# Designing a minibinder against ribosomal protein bS6

The target was small ribosomal subunit protein bS6 from Oscillospiraceae.

Target sequence: MAKINENYEAMVIFSQKLDEEGVNALTTKFDDMIKANAENVELNVWGKRKLAYAINYETEGTYVLWSFNSKTEFPAELERVLGITDGVIRFLVTTK

Starting binder sequence: SHRALMELVKRYRKEFLEKNPGKATPQSALLFMQEVKDLAEEVRKGGMSIDEAVRKLRIFLKVEFPDIDINYSDEELRRIIERYLELMQ

Predicted structure:
């Protein structure tokens, strides 16, 4: 089976409990991870937004969007790491 | 499965854009599908009924996109959440 690269987006929501430095640290962590495994990486920080409903008593989160091109195996690894990272309250990784 | 979920998300993002020409953006379609995922997860965990999830999705659309005429029936919203739930398994 031939391996191909595809275009993906990852929308990640960080906890309101993080201060600016905490948000920056997690943003850098995932930016580094994505850049190590993907090409044409674009980062778009949407900023703090209200959640439609509370998640674990949180009412806001910091929304960050990555766009990237990677092998099809990378999105699952990104999701795995996102899912175990303290401070990440929501995420969606999908094809563009 | 993982691939099937991504294809479902891609399909419904495209549908969202098509139902709201000139108003919906790729960003708004992504926000919509993020909310669908989150609601489906709450239903899966038993923290919310499907009827509650549909109501919350309707409220989300009205609050997040007040300037967009979103032409989804409650049955269409329910189907989207249910399809996501099926593929999460």
């Amino acid at each position: 089976m031939a391996k191909i690269n595809e275009n993906y987006e990852a929308m990640v929501i960080f906890s309101q409990k993080l201060d600016e430095e905490g948000v920056n640290a997690l943003t850098t962590k995932f930016d580094d991870m994505i850049k190590a495994n993907a090409e044409n990486v674009e980062l778009n920080v949407w900023g703090k937004r209200k959640l439609a409903y509370a998640i674990n008593y949180e009412t806001e989160g910091t929304y960050v969007l990555w766009s990237f091109n990677s092998k099809t195996e990378f999105p699952a690894e990104l999701e795995r790491v996102l899912g175990i990272t303290d401070g990440v309250i929501r995420f969606l990784v999908t094809t563009k | 499965s993982h691939r099937a979920l991504m294809e479902l998300v891609k399909r419904y993002r495209k549908e969202f854009l098509e139902k709201n020409p000139g108003k919906a953006t790729p960003q708004s379609a992504l926000l919509f599908m993020q909310e669908v995922k989150d609601l489906a997860e709450e239903v899966r965990k038993g923290g919310m009924s499907i009827d509650e999830a549909v109501r919350k999705l309707r409220i989300f659309l009205k609050v997040e996109f007040p300037d967009i005429d979103i032409n989804y029936s409650d049955e269409e919203l329910r189907r989207i959440i249910e399809r996501y739930l099926e593929l999460m398994q």

All structures and binding effects described here were predicted by computation rather than measured.

## Helices 1 and 2 and the target's strands

The first variant swapped M to V at position 6, in binder helix 1, and was predicted to be very harmful. Methionine had rested against target Y8, P75, V93, T94 and T95, whereas with valine the binder could not be placed reliably. A short, branched side chain probably could not span that patch.

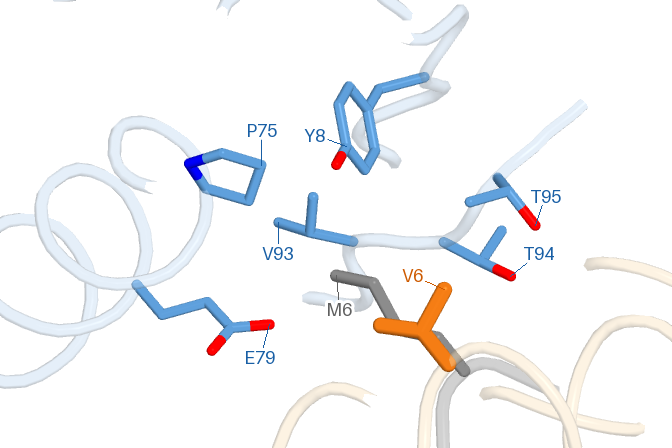
M to V at position 6, with the old side chain gray, the new one orange and target residues, including Y8, P75 and T94, blue. In every panel, a dashed line is a polar contact in that particular model; the text goes by what most predictions agree on, which may be fewer bonds.

Swapping L to D at position 31, in helix 2, greatly reduced predicted binding. Leucine had nestled against target M11, W46 and Y63, and aspartate left the binding arrangement uncertain. Burying a charge among these hydrophobic side chains was likely costly.

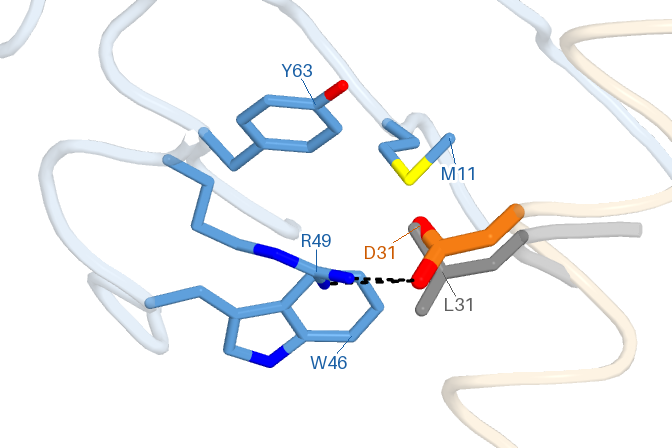
L to D at position 31, beside target M11, W46 and Y63.

R to L at position 3 (helix 1), together with Y to F at position 84 (helix 4), came out behind in the prediction. The first swap removed a salt bridge to target E6, and the second a marginal contact with target L92. Either could have been responsible.

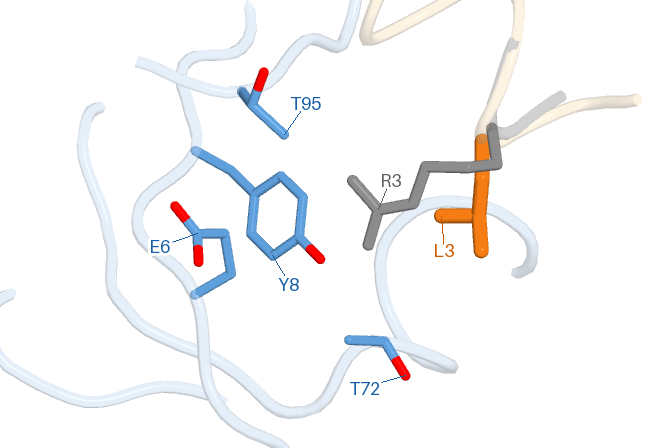
R to L at position 3, near target E6 and Y8.

Q to L at position 27, in helix 2, was disfavored by the calculation. Leucine still met target W46, but binder L31 lost contact with target M11 and W46, and binder Q34 moved its hydrogen bond from the backbone of target L92 to that of M11. The cost may have come from disturbing these neighbors.

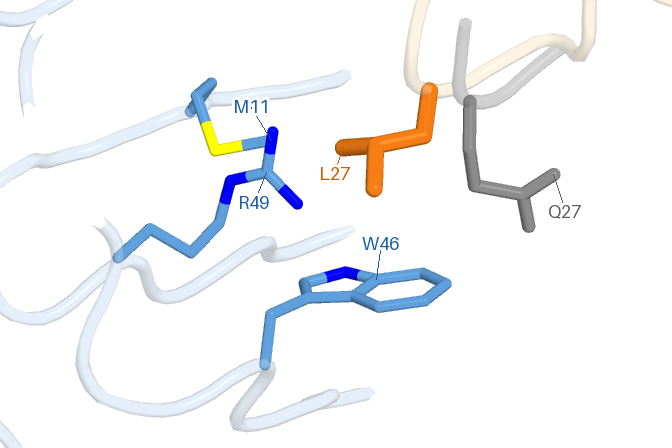
Q to L at position 27, near target M11 and W46.

With L to M at position 31, predicted binding was essentially unchanged. Methionine kept target M11 and W46 and traded Y63 for R49, suggesting that another sizable nonpolar side chain could serve here. The swap was not kept.

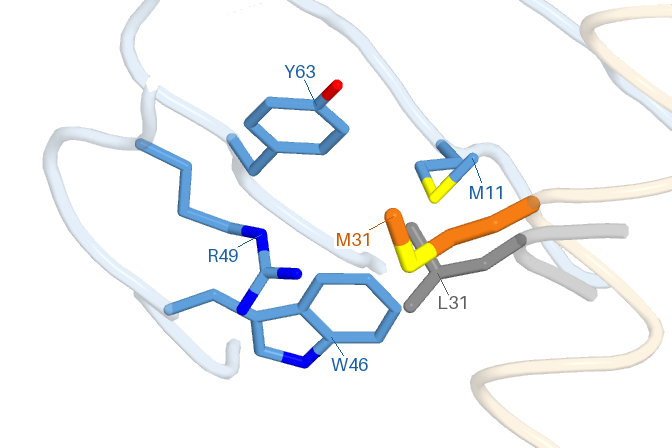
L to M at position 31, among target M11, W46, R49 and Y63.

A variant combining M to Y at position 33 and K to F at position 37, both in helix 2, was strongly disfavored by the calculation. Binder M33 had only grazed target L92, while binder K37 had leaned on it and hydrogen-bonded to the backbone of target F91. No dependable complex emerged afterward. Phenylalanine's side chain could not form such a bond, though either new ring might also have caused crowding.

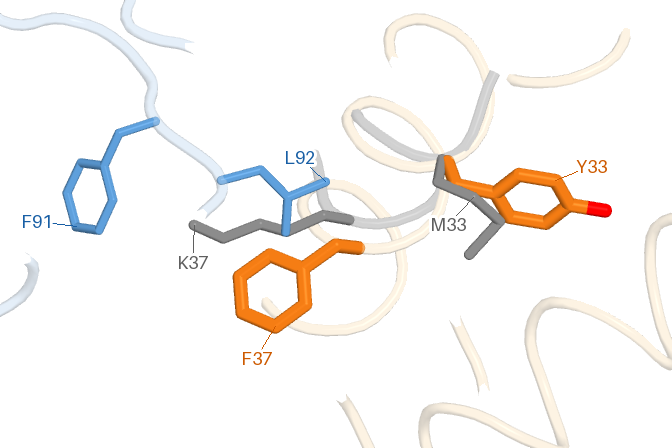
K to F at position 37 and M to Y at position 33, beside target F91 and L92.

## The target's A52 and Y53 loop and the R90 strand

L to I at position 39, in helix 2, was predicted to be harmful. Leucine had touched target Y53, and with isoleucine the binder's placement became uncertain. Because the two are similar in size and hydrophobicity, shape or isoleucine's weaker preference for helices may have mattered.

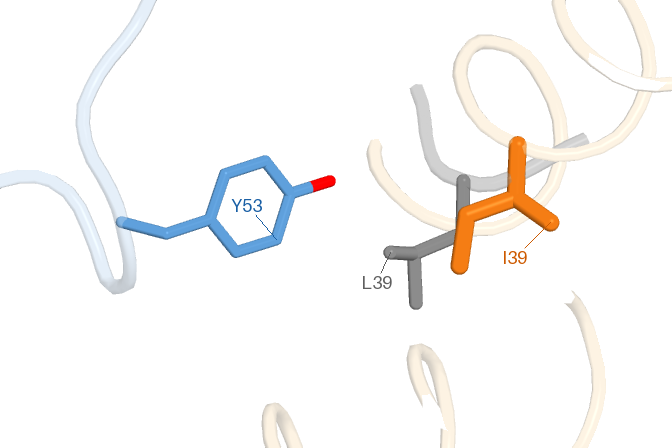
L to I at position 39, next to target Y53.

V to E at position 63, in helix 3, improved predicted binding. Valine had made no consistent target contact and glutamate only brushed target A52, so the contacts did not explain the gain. This variant replaced the starting binder as the best design so far.

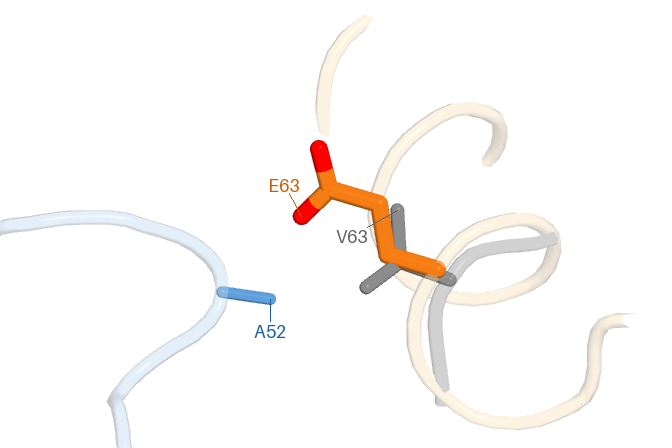
V to E at position 63, next to target A52.

On that background, K to R at position 37 came out behind in the prediction. Arginine preserved both the positive charge and the hydrogen bond to the backbone of target F91, leaving no evident cause among the contacts.

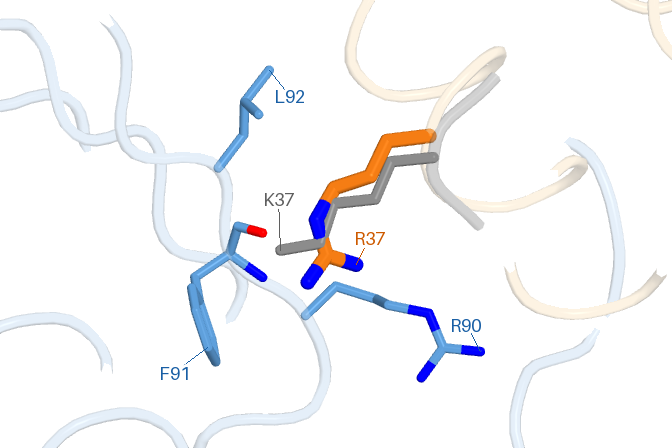
K to R at position 37, beside target R90, F91 and L92.

D to F at position 38, in helix 2, was predicted to be helpful and was carried forward. Aspartate's salt bridge to target R90 disappeared, but phenylalanine still lay against that arginine, whose flat, charged end can pair well with an aromatic ring. Binder E35 gained a hydrogen bond to target Y53 and binder E63 settled onto target A52, while binder L39 left Y53. The benefit may have come from the ring, these adjustments or both.

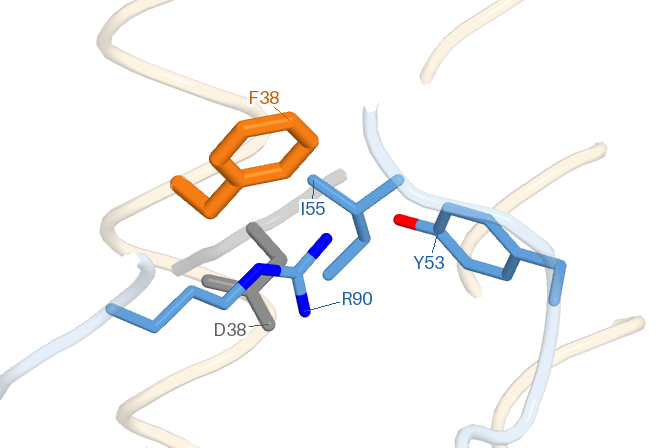
D to F at position 38, near target Y53, I55 and R90.

Q to M at position 34, also in helix 2, came out ahead in the prediction and joined the best design so far. Glutamine had contacted target F91 and L92 and hydrogen-bonded to the backbone of target M11. Methionine gave up that bond but fitted against target M11, I13, R90, F91 and L92. Broader nonpolar contact apparently outweighed the hydrogen bond in this largely hydrophobic site.

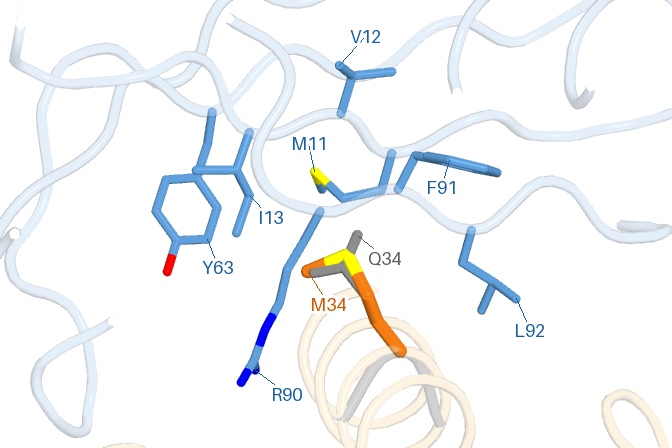
Q to M at position 34, among target M11, I13, R90, F91 and L92.

Pairing E to Y at position 35 (helix 2) with E to N at position 64 (helix 3) sharply reduced predicted binding. Tyrosine still touched target Y53, but the hydrogen bond to it and the salt bridge to target R90 were gone. Asparagine forfeited the salt bridge to target R49. Removing the acidic partners of these arginines was a plausible cause, though neither swap was tested alone.

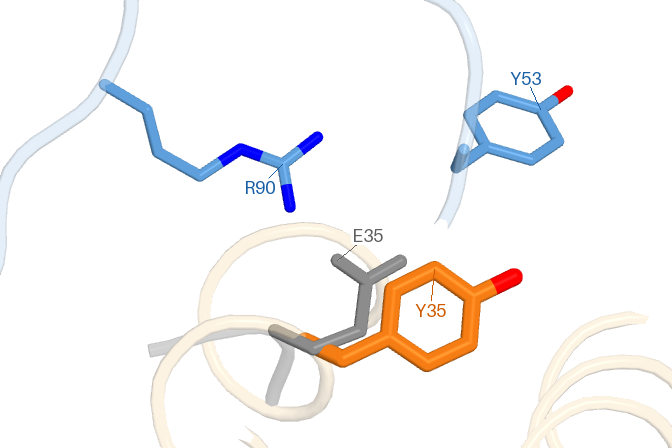
E to Y at position 35, beside target Y53 and R90.

## The surface around target M11, W46 and L92

Q to D at position 27 was predicted to be harmless, with no clear gain, and was not kept. Aspartate maintained contact with target W46 but sat near the like charge of target E9. Unlike leucine at this position, it left the contacts of binder L31 intact, which may explain why it was tolerated.

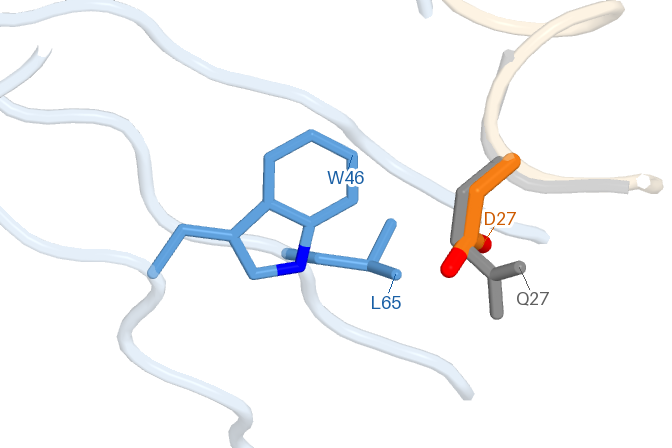
Q to D at position 27, near target W46 and L65.

The calculation disfavored L to G at position 30, in helix 2. Leucine had covered target M11 and L92, which glycine scarcely reached. Binder M6 also lost target T94, and binder K37 lost target L92. Removing the side chain probably left a gap and may have loosened the helix.

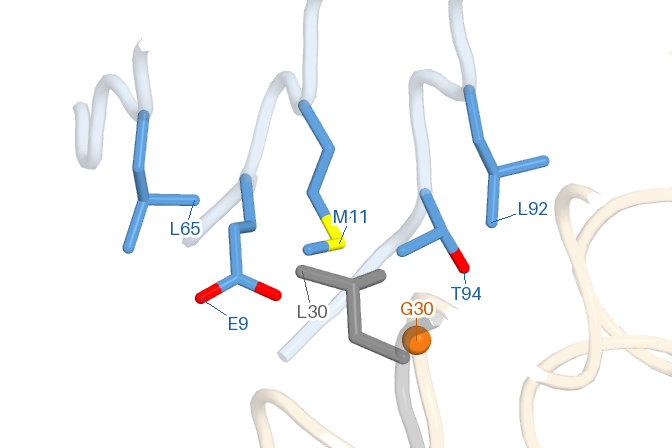
L to G at position 30, near target M11, L92 and T94.

Predicted binding was reduced by L to S at position 31. Leucine's contacts with target M11, W46 and Y63 shrank to a faint touch on M11. Together with the aspartate and methionine variants, this suggested that the site needed nonpolar bulk and tolerated a negative charge especially poorly.

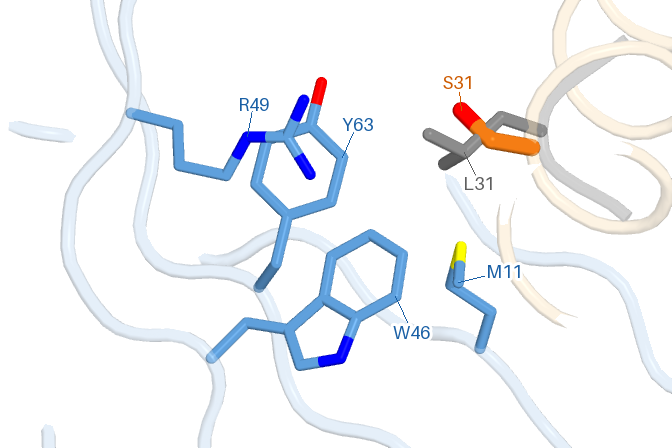
L to S at position 31, beside target M11, W46 and Y63.

K to S at position 10 (helix 1), combined with K to M at position 37, came out far behind in the prediction. Position 10 made only glancing contact near target T95 before and after. Methionine stayed against target L92 but lost lysine's contact and backbone hydrogen bond with target F91. That loss seemed the likelier cause, but the variant did not isolate it.

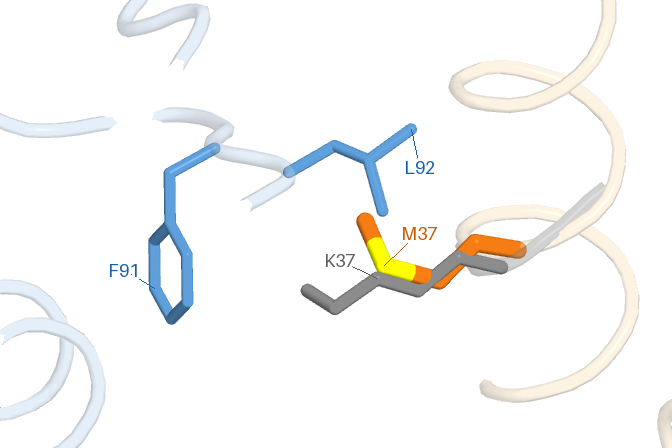
K to M at position 37, beside target F91 and L92.

## The edges of the interface

L to A at position 87, in helix 4, left predicted binding about the same and was not retained. Neither side chain engaged the target consistently, which fitted the lack of effect.

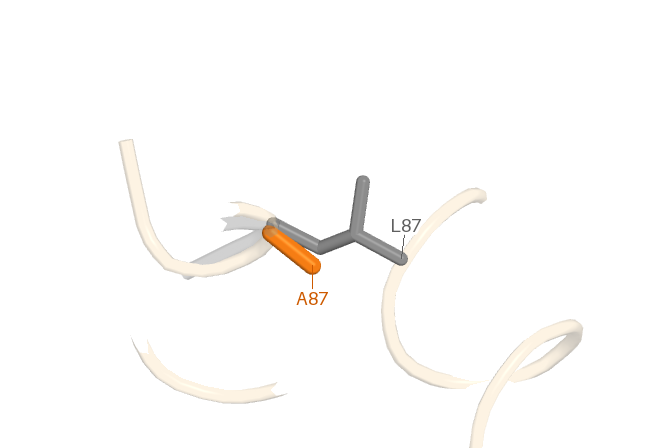
L to A at position 87, with no target residue close enough to be drawn.

V to I at position 9 (helix 1), together with K to L at position 56 (helix 3), was favored by the calculation, and both swaps were kept. Isoleucine retained valine's contact with target T94 and also reached L92. Leucine rested on target Y53, which lysine had only skimmed. In addition, binder F38 met target I55 and binder I59 met target Y53. The extra hydrophobic contact probably helped, but neither swap could be credited alone.

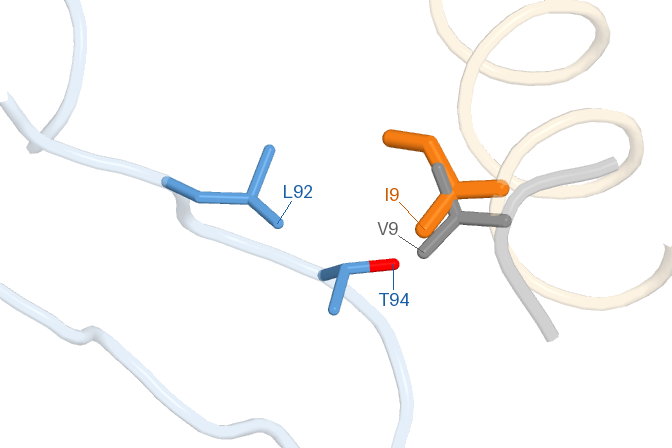
V to I at position 9, beside target L92 and T94.

H to E at position 2, in helix 1, came out about level in the prediction and was not adopted. Histidine had contacted target P75, A76 and E79, hydrogen-bonding to E79. Glutamate stayed against A76 and bonded to its backbone, but brought a like charge near E79, which gained a salt bridge from binder K37. These gains and losses may have canceled out.

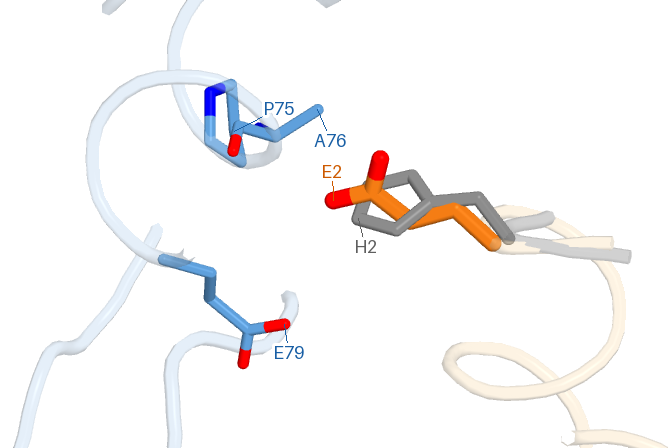
H to E at position 2, near target P75, A76 and E79.

## The whole interface

The best design overall came out far ahead of the start in the prediction. It carried V to I at position 9, Q to M at position 34, D to F at position 38, K to L at position 56 and V to E at position 63.

Final binder sequence: SHRALMELIKRYRKEFLEKNPGKATPQSALLFMMEVKFLAEEVRKGGMSIDEAVRLLRIFLKEEFPDIDINYSDEELRRIIERYLELMQ

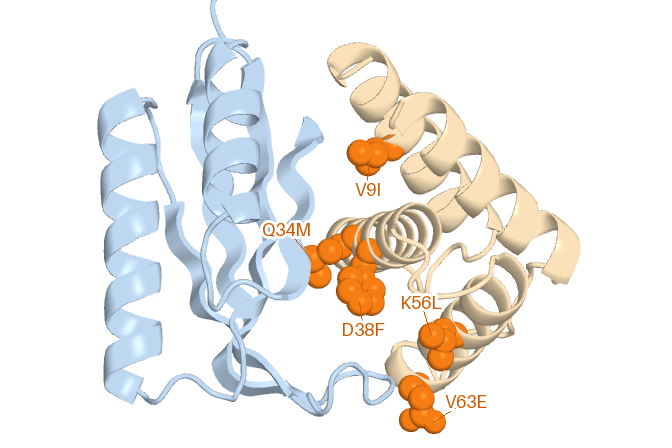
The final complex, with the target pale blue, the binder pale orange and side chains that differ from the start shown as orange spheres.

The predictions favored a hydrophobic face laid across the target's strands. On binder helix 2, this meant leucine at position 30, leucine or methionine at 31 and methionine at 34, covering the region around target M11, W46, F91 and L92, with phenylalanine at 38 against target I55 and R90. Helix 1 contributed a long nonpolar side chain at position 6. Isoleucine at 9 and leucine at 56, favored as a pair, added contact with target L92 and Y53.

Around that face, the predictions favored keeping specific polar partners: lysine at 37 for the backbone of target F91, and glutamates at 35 and 64, tested only together, for target R90 and R49. Glutamate was also preferred to valine at 63, while positions 2 and 27 accepted acidic replacements.

The calculations argued against shrinking positions 6 and 30, placing a small polar or acidic residue at 31, and removing the glutamates at 35 and 64 together. They also disfavored leucine at 27, arginine at 37 and isoleucine at 39, so neither added hydrophobicity nor a conservative swap was automatically safe.